# Designing a minibinder against a MarR family regulator

The target is a DNA-binding MarR family transcriptional regulator from Herbiconiux.

Target sequence: MLNDHAERLGSGDVLDALQEYLASRTALRRLIRAETELSDSAWNALVELRAEGEQGRSLTPKELASRLQLRSASITALIDKLVRLGHVDRTTSSVDRRGLSLSITDSGIEFIDRHDRAREPEQAVAARLDPTAAELVVRVLDELSSAAGRSFSAAE

Starting binder sequence: SNEEREIRARRLIRRLRRQLRRLRRMLRRVERSGDDSESSRTIIVTLELLIRLVEAPLAVAESMLESMERARQ

The two are predicted to dock like this:
């Protein structure tokens, strides 16, 4: 249902532009996290624990590993580092005393807030979107996500 | 190191500026066509949004580089 102008522009041009934006966004996030001297996984762990803490919850190491798609050995080393840096606490907060829970500290929250510059600029752009424009953007992104899923399956 | 971070920031800024120029050219091309179809309107809105989305990280990266340069003095 796209007209001939979309084809003249090159059918892949919009997809290429979106993919370039996403790659640049990833590179910016890595640059911001490098300023903190934390690995991408360590940074993502803090973000997850902050989100849970905002809802009054904590995560076990197993739950955190599952969310980050990390192996057990990797999550242990990562948690040890974050505890040493003072950004994460281990606590016994459930009926299972051996099931330690992880929570972000005030130090960890401050650390994220100071260094999450990429999130703040995007939030400001999103907040100024007209509702009609926001609906169109969501539709375009949903269609691209579905098409990417089909392309991956078809390449098998 | 601070030097590696500056190099990465400069590379990112160049990529974002190139991407922004490409998006702006694409937008002008569609606008000059004069096509008022629903498809053309959708492409224009999408390109305008992508331009705004690229401008935000560019501003952040430029600010970070400027800060890194001041710290060397």

All structures and binding effects described here were computed, not measured.

1. The first mutant carried M64I in the binder's second helix, where Met64 lay against target Leu31 and Ile32. The swap was predicted to leave binding about the same, so the starting sequence remained the working design. The shorter, branched Ile64 kept only Leu31, which binder Ala9 now also touched, perhaps compensating.

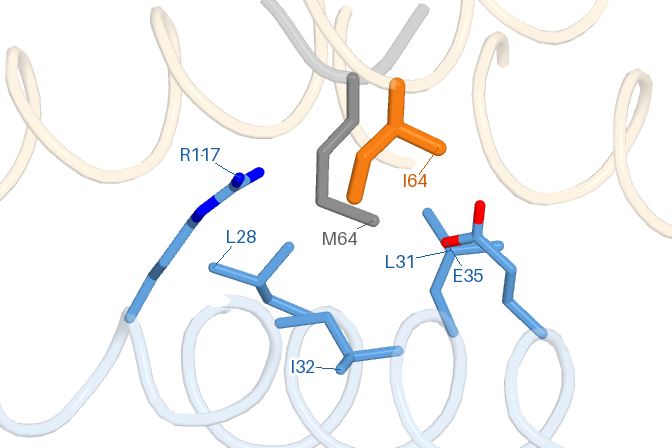
M64I near target Leu31 and Ile32, with the old side chain gray, the new one orange and target residues blue. Each close-up shows one of several predicted models, with close polar atoms joined by dashes; the text goes by what most predictions agree on, which may be fewer bonds.

2. L12H replaced a first-helix leucine that rested on target Ser24, Ala27 and Leu28. It was predicted to diminish binding sharply and was dropped. The mutant could not be placed reliably on the target, possibly because a polar ring suited this largely nonpolar patch poorly.

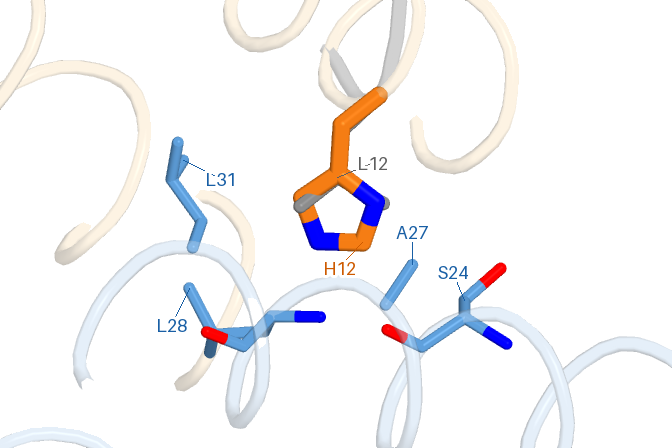
L12H laid onto the earlier pose, beside target Ser24, Ala27 and Leu28.

3. R29I and R52G came together. Arg29 grazed target Leu9, while Arg52, in the second helix, leaned on target Val125. The pair was predicted to boost binding and became the working design. Ile29 settled against target Glu7 and Arg8, and Gly52 only brushed Val125 and Arg128. Removing a positive charge near target Arg8 or Arg128 may have helped, but neither swap was tested alone.

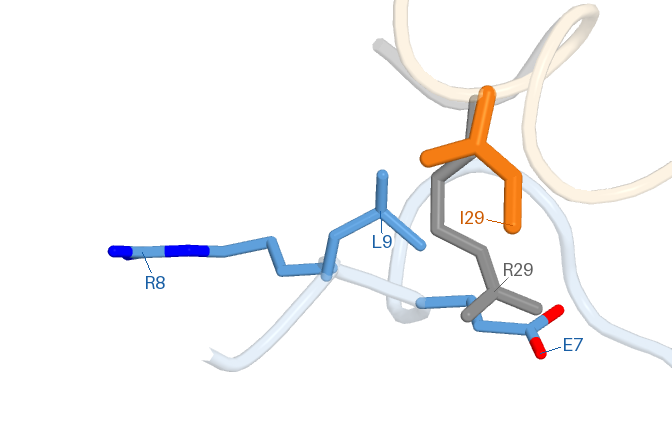
R29I beside target Glu7, Arg8 and Leu9.

4. This mutant combined R5Q, G52F and M68H. Arg5 touched target Ala34, Gly52 skimmed Val125 and Arg128, and Met68 just reached Leu31. The combination was predicted to diminish binding and was discarded. Gln5 met target Glu35, His68 hydrogen-bonded to it, and Phe52 lay on Val125. Lost contacts elsewhere, including binder Val60 with target Arg117, may have outweighed these gains.

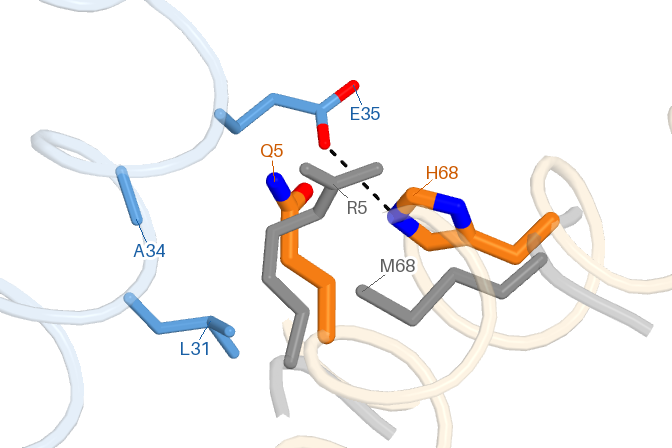
R5Q and M68H near target Leu31, Ala34 and Glu35.

5. R5Q was then tried alone, replacing the arginine on target Ala34. Predicted binding hardly moved, and Arg5 stayed. Gln5 only grazed target Leu31 and Ala34, suggesting that this contact mattered little and that the previous loss involved the other swaps.

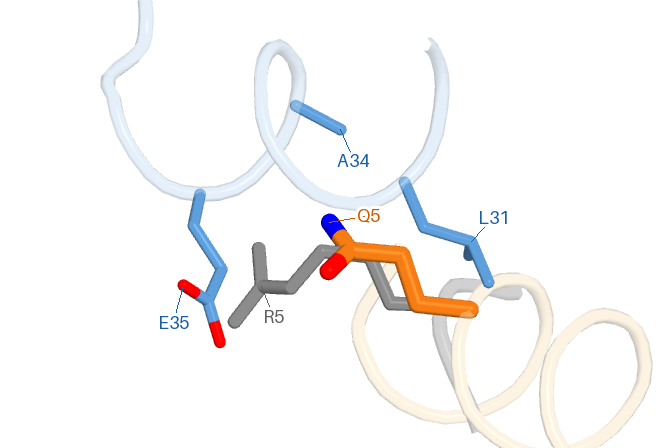
R5Q beside target Leu31, Ala34 and Glu35.

6. S67E changed a serine near the binder's C-terminus that had no lasting target contact. It was predicted to boost binding and joined the working design. Glu67 formed a salt bridge with target Arg117, which binder Met64 now touched too. That pairing probably outweighed repulsion from nearby target Glu35.

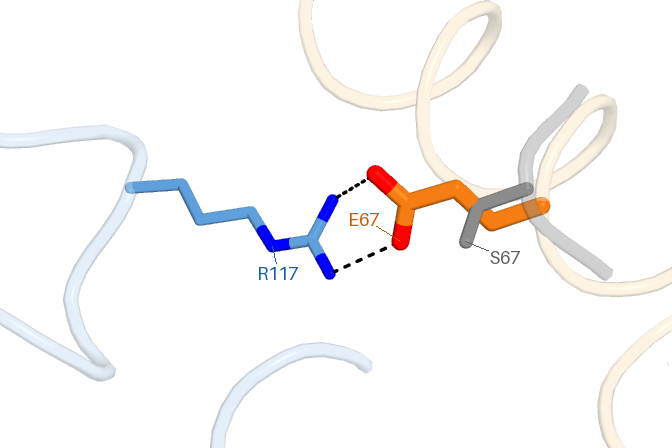
S67E and target Arg117.

7. I43T altered a second-helix isoleucine with no stable hold on the target. Binding was predicted to stay level, and Ile43 was retained. Thr43 merely brushed target Leu9, so the position seemed to contribute little in this pose.

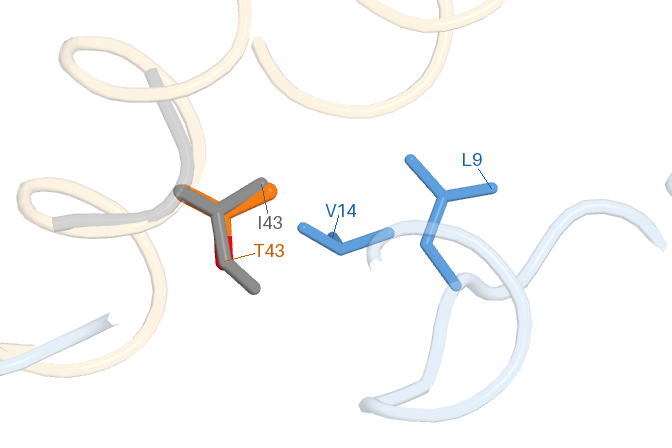
I43T near target Leu9 and Val14.

8. P57H replaced a second-helix proline at the edge of target Leu28. This swap was predicted to boost binding and was carried forward. His57 nestled against target Tyr21, Arg25, Leu28 and Glu122 and hydrogen-bonded to Glu122. A ring able both to pack and to hydrogen-bond likely suited this mixed pocket, even though binder Leu12 and Leu16 loosened from target Ser24.

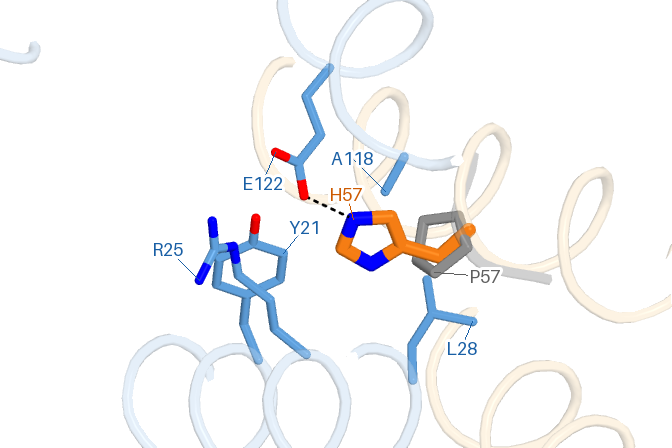
P57H among target Tyr21, Arg25, Leu28 and Glu122.

9. R22K and I29A changed an arginine paired with target Glu20 and the isoleucine on target Glu7, Arg8 and Leu9. No real change in binding was predicted, and neither was kept. Lys22 preserved the salt bridge while Ala29 lost contact, implying that Ile29's packing was dispensable.

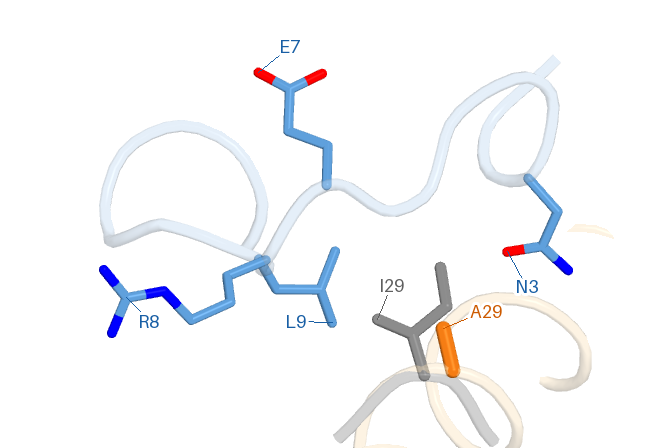
I29A near target Glu7, Arg8 and Leu9.

10. L16Q and R22E targeted Leu16, which skimmed target Ser24, and Arg22, the partner of target Glu20. Predicted binding was similar, so the working design stood. Neither new residue held a contact. The salt bridge may have been worth little, or binder Val54's renewed contact with target Tyr21 may have offset its loss.

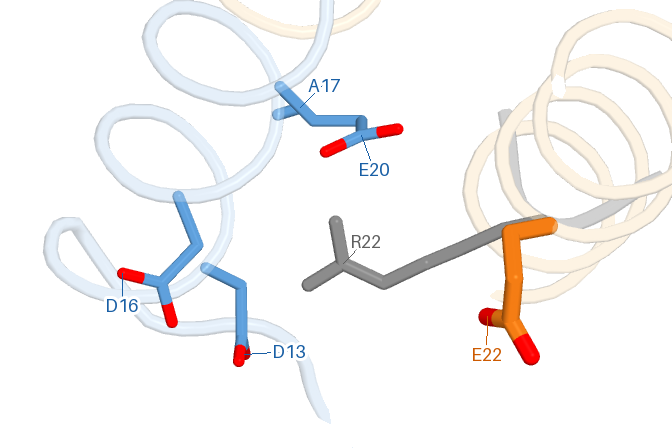
R22E near target Asp13, Asp16 and Glu20.

11. L16H revisited the leucine lightly touching target Ser24. It was predicted to make little difference and was not adopted. His16 touched Ser24 just as lightly, as expected of a peripheral position.

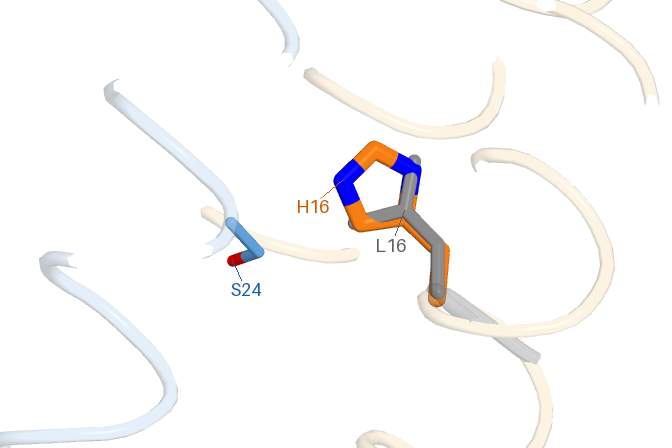
L16H beside target Ser24.

12. I29W, R41G and A61S were combined. Ile29 lay on target Glu7, Arg8 and Leu9, Arg41 grazed Leu136, and Ala61 grazed Leu28. The trio left predicted binding essentially unchanged and was set aside. Trp29 and Gly41 found no regular partners, and Ser61 still only brushed Leu28, so the contacts lost were probably minor.

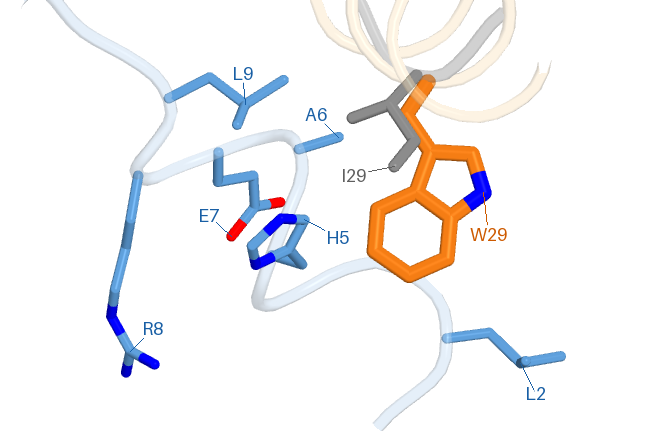
I29W near target Glu7, Arg8 and Leu9.

13. E38P replaced a glutamate early in the second helix that rested on target Leu136 and paired with Arg139. The predicted effect on binding was negligible, and Glu38 remained. Pro38 made neither contact, suggesting that this salt bridge added little.

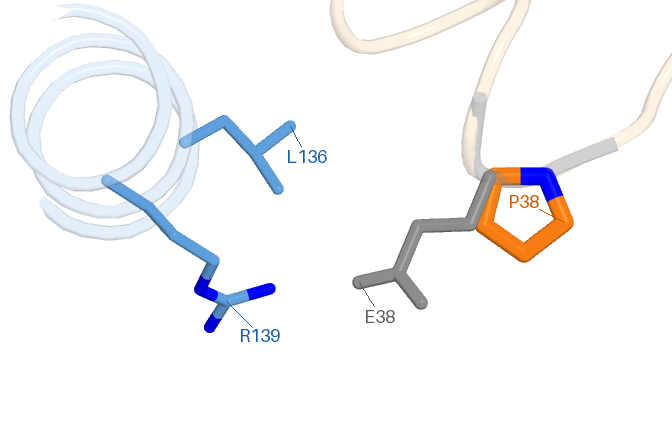
E38P near target Leu136 and Arg139.

14. S40A changed a second-helix serine that did not engage the target. Binding was predicted to hold steady, and the swap was left out. Ala40 was equally disengaged, which likely explains the result.

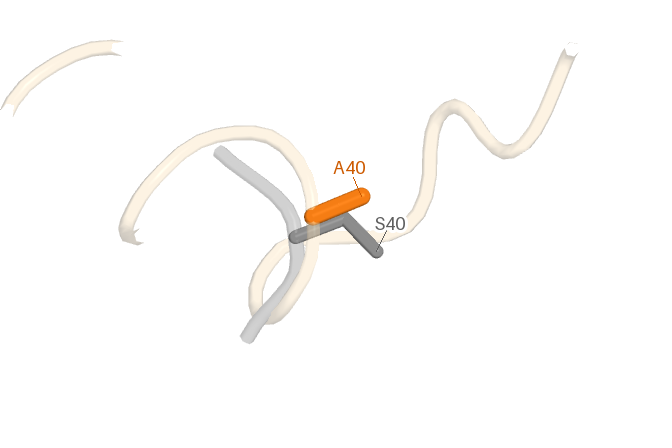
S40A, with no target residue close enough to draw.

15. R5Q returned with Q19R. Arg5 touched target Ala34, while Gln19 lay on Glu20 and hydrogen-bonded to Ser24. With predicted binding about equal, the working design was unchanged. Gln5 met target Leu31 and Ala34, and Arg19 traded the hydrogen bond for a salt bridge to Glu20, perhaps an even exchange.

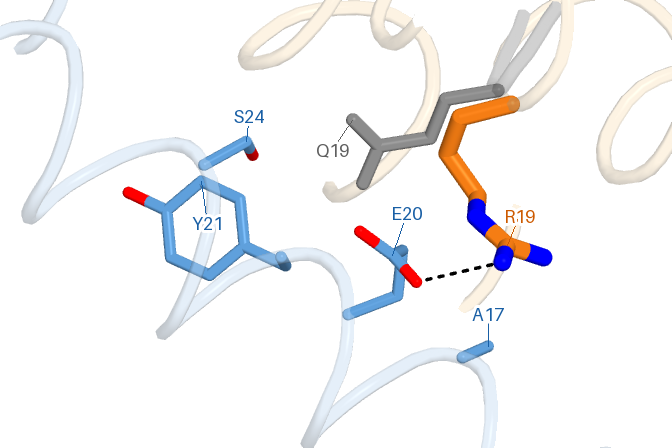
Q19R near target Glu20 and Ser24.

16. L23F, R25K and I29V all fell in the first helix. Leu23 skimmed target Ala17, Arg25 paired with Glu7, and Ile29 lay on Glu7, Arg8 and Leu9. The mutant was predicted to bind much as before and was not retained. Lys25 and Val29 preserved their predecessors' contacts. Phe23 packed against target Ala17 and Tyr21, without evident benefit.

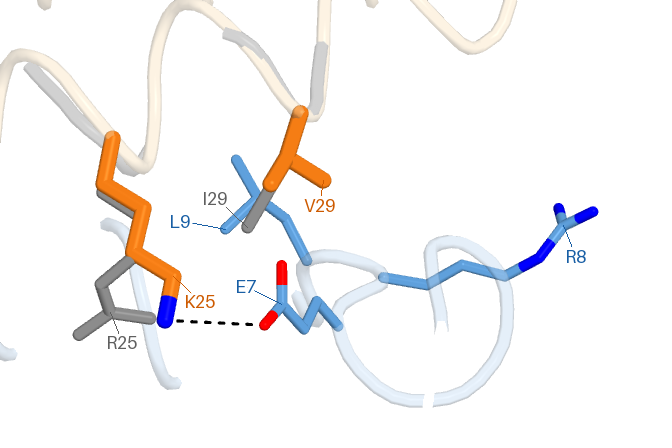
I29V and R25K beside target Glu7, Arg8 and Leu9.

17. This mutant carried M26R, G52F and A61W. Met26 rested on target Leu9, Asp13 and Ala17, Gly52 brushed Val125 and Arg128, and Ala61 brushed Leu28. Together the swaps were predicted to boost binding, and all entered the working design. The binder shifted: Arg26 formed a salt bridge with target Asp13, and Arg22 one with Asp16. Phe52 covered target Val125 and Arg128, while Trp61 hydrogen-bonded to Ser24 and took over Ala27 and Leu28 from binder Leu12. Better charge matching and fuller packing probably contributed, but no single swap could be credited, and G52F had also appeared in the weaker-ranked mutant 4.

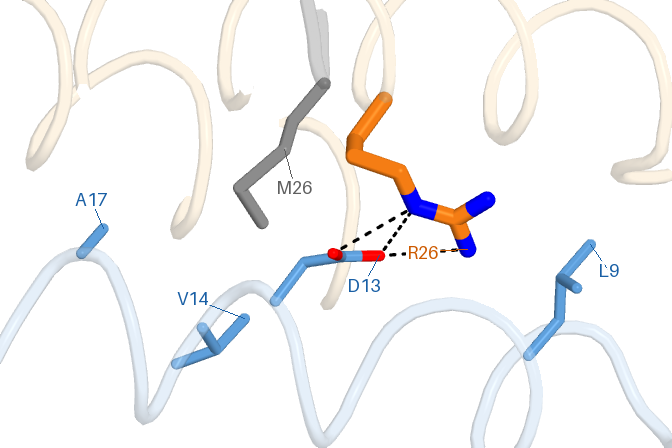
M26R near target Leu9, Asp13 and Ala17.

18. I43T was tried again, with Ile43 now resting on target Glu7 and Gly10. It was predicted to diminish binding greatly and was rejected. The binder adopted a different pose, in which Thr43 had no consistent contact. Ile43 had apparently become an anchor that a smaller, polar residue could not replace.

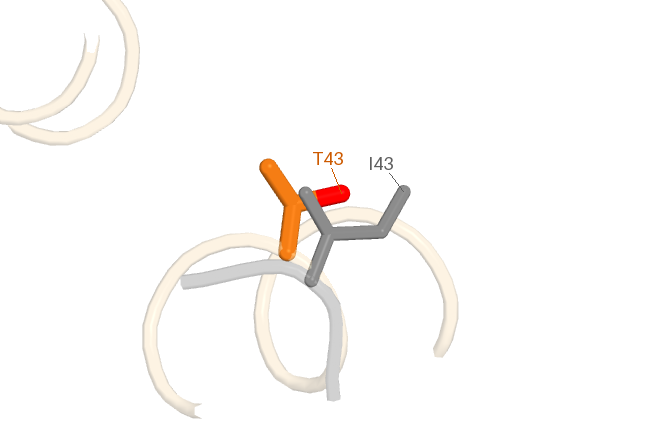
I43T with the earlier binder laid onto the new pose, and no target residue close enough to draw.

Mutant 17 was the best design, with a confidently modelled interface and far better predicted binding than the start. It carried M26R, R29I, R52F, P57H, A61W and S67E.

Final binder sequence: SNEEREIRARRLIRRLRRQLRRLRRRLRIVERSGDDSESSRTIIVTLELLIFLVEAHLAVWESMLEEMERARQ

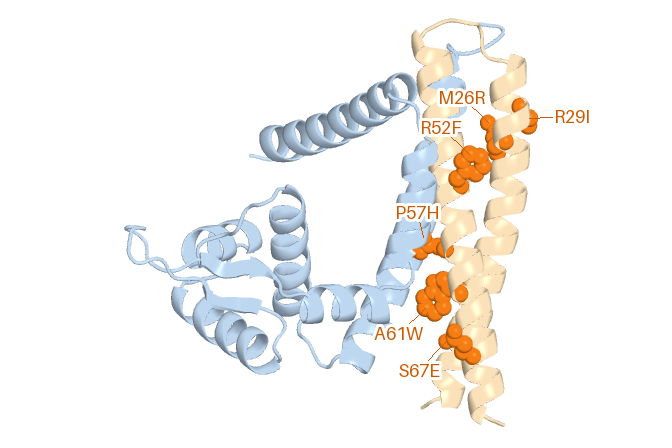
The final complex, with the target pale blue, the binder pale orange and side chains changed from the start as orange spheres.

For this target, the predictions favor a largely nonpolar face on the binder's second helix. Binder Thr46, Leu47, Leu49, Leu50, Leu53 and Val54 covered a surface including target Val14, Leu18, Tyr21, Val125 and Val137, although these positions were never varied. Histidine was favored at binder position 57, packing on target Tyr21 and hydrogen-bonding to Glu122, as was glutamate at 67, opposite target Arg117. As a group, the predictions also favored arginine at 26, facing target Asp13, with large aromatic residues at 52 and 61.

Binder positions 5, 16, 22, 29, 38 and 40 tolerated substitution when tested, and added contacts alone did not guarantee a predicted gain. The swaps to avoid were histidine at 12 while that position lay on target Ala27 and Leu28, the combination in mutant 4, and threonine at 43 once Ile43 rested on target Glu7 and Gly10. A swap tolerated in one pose is worth rechecking after the binder moves.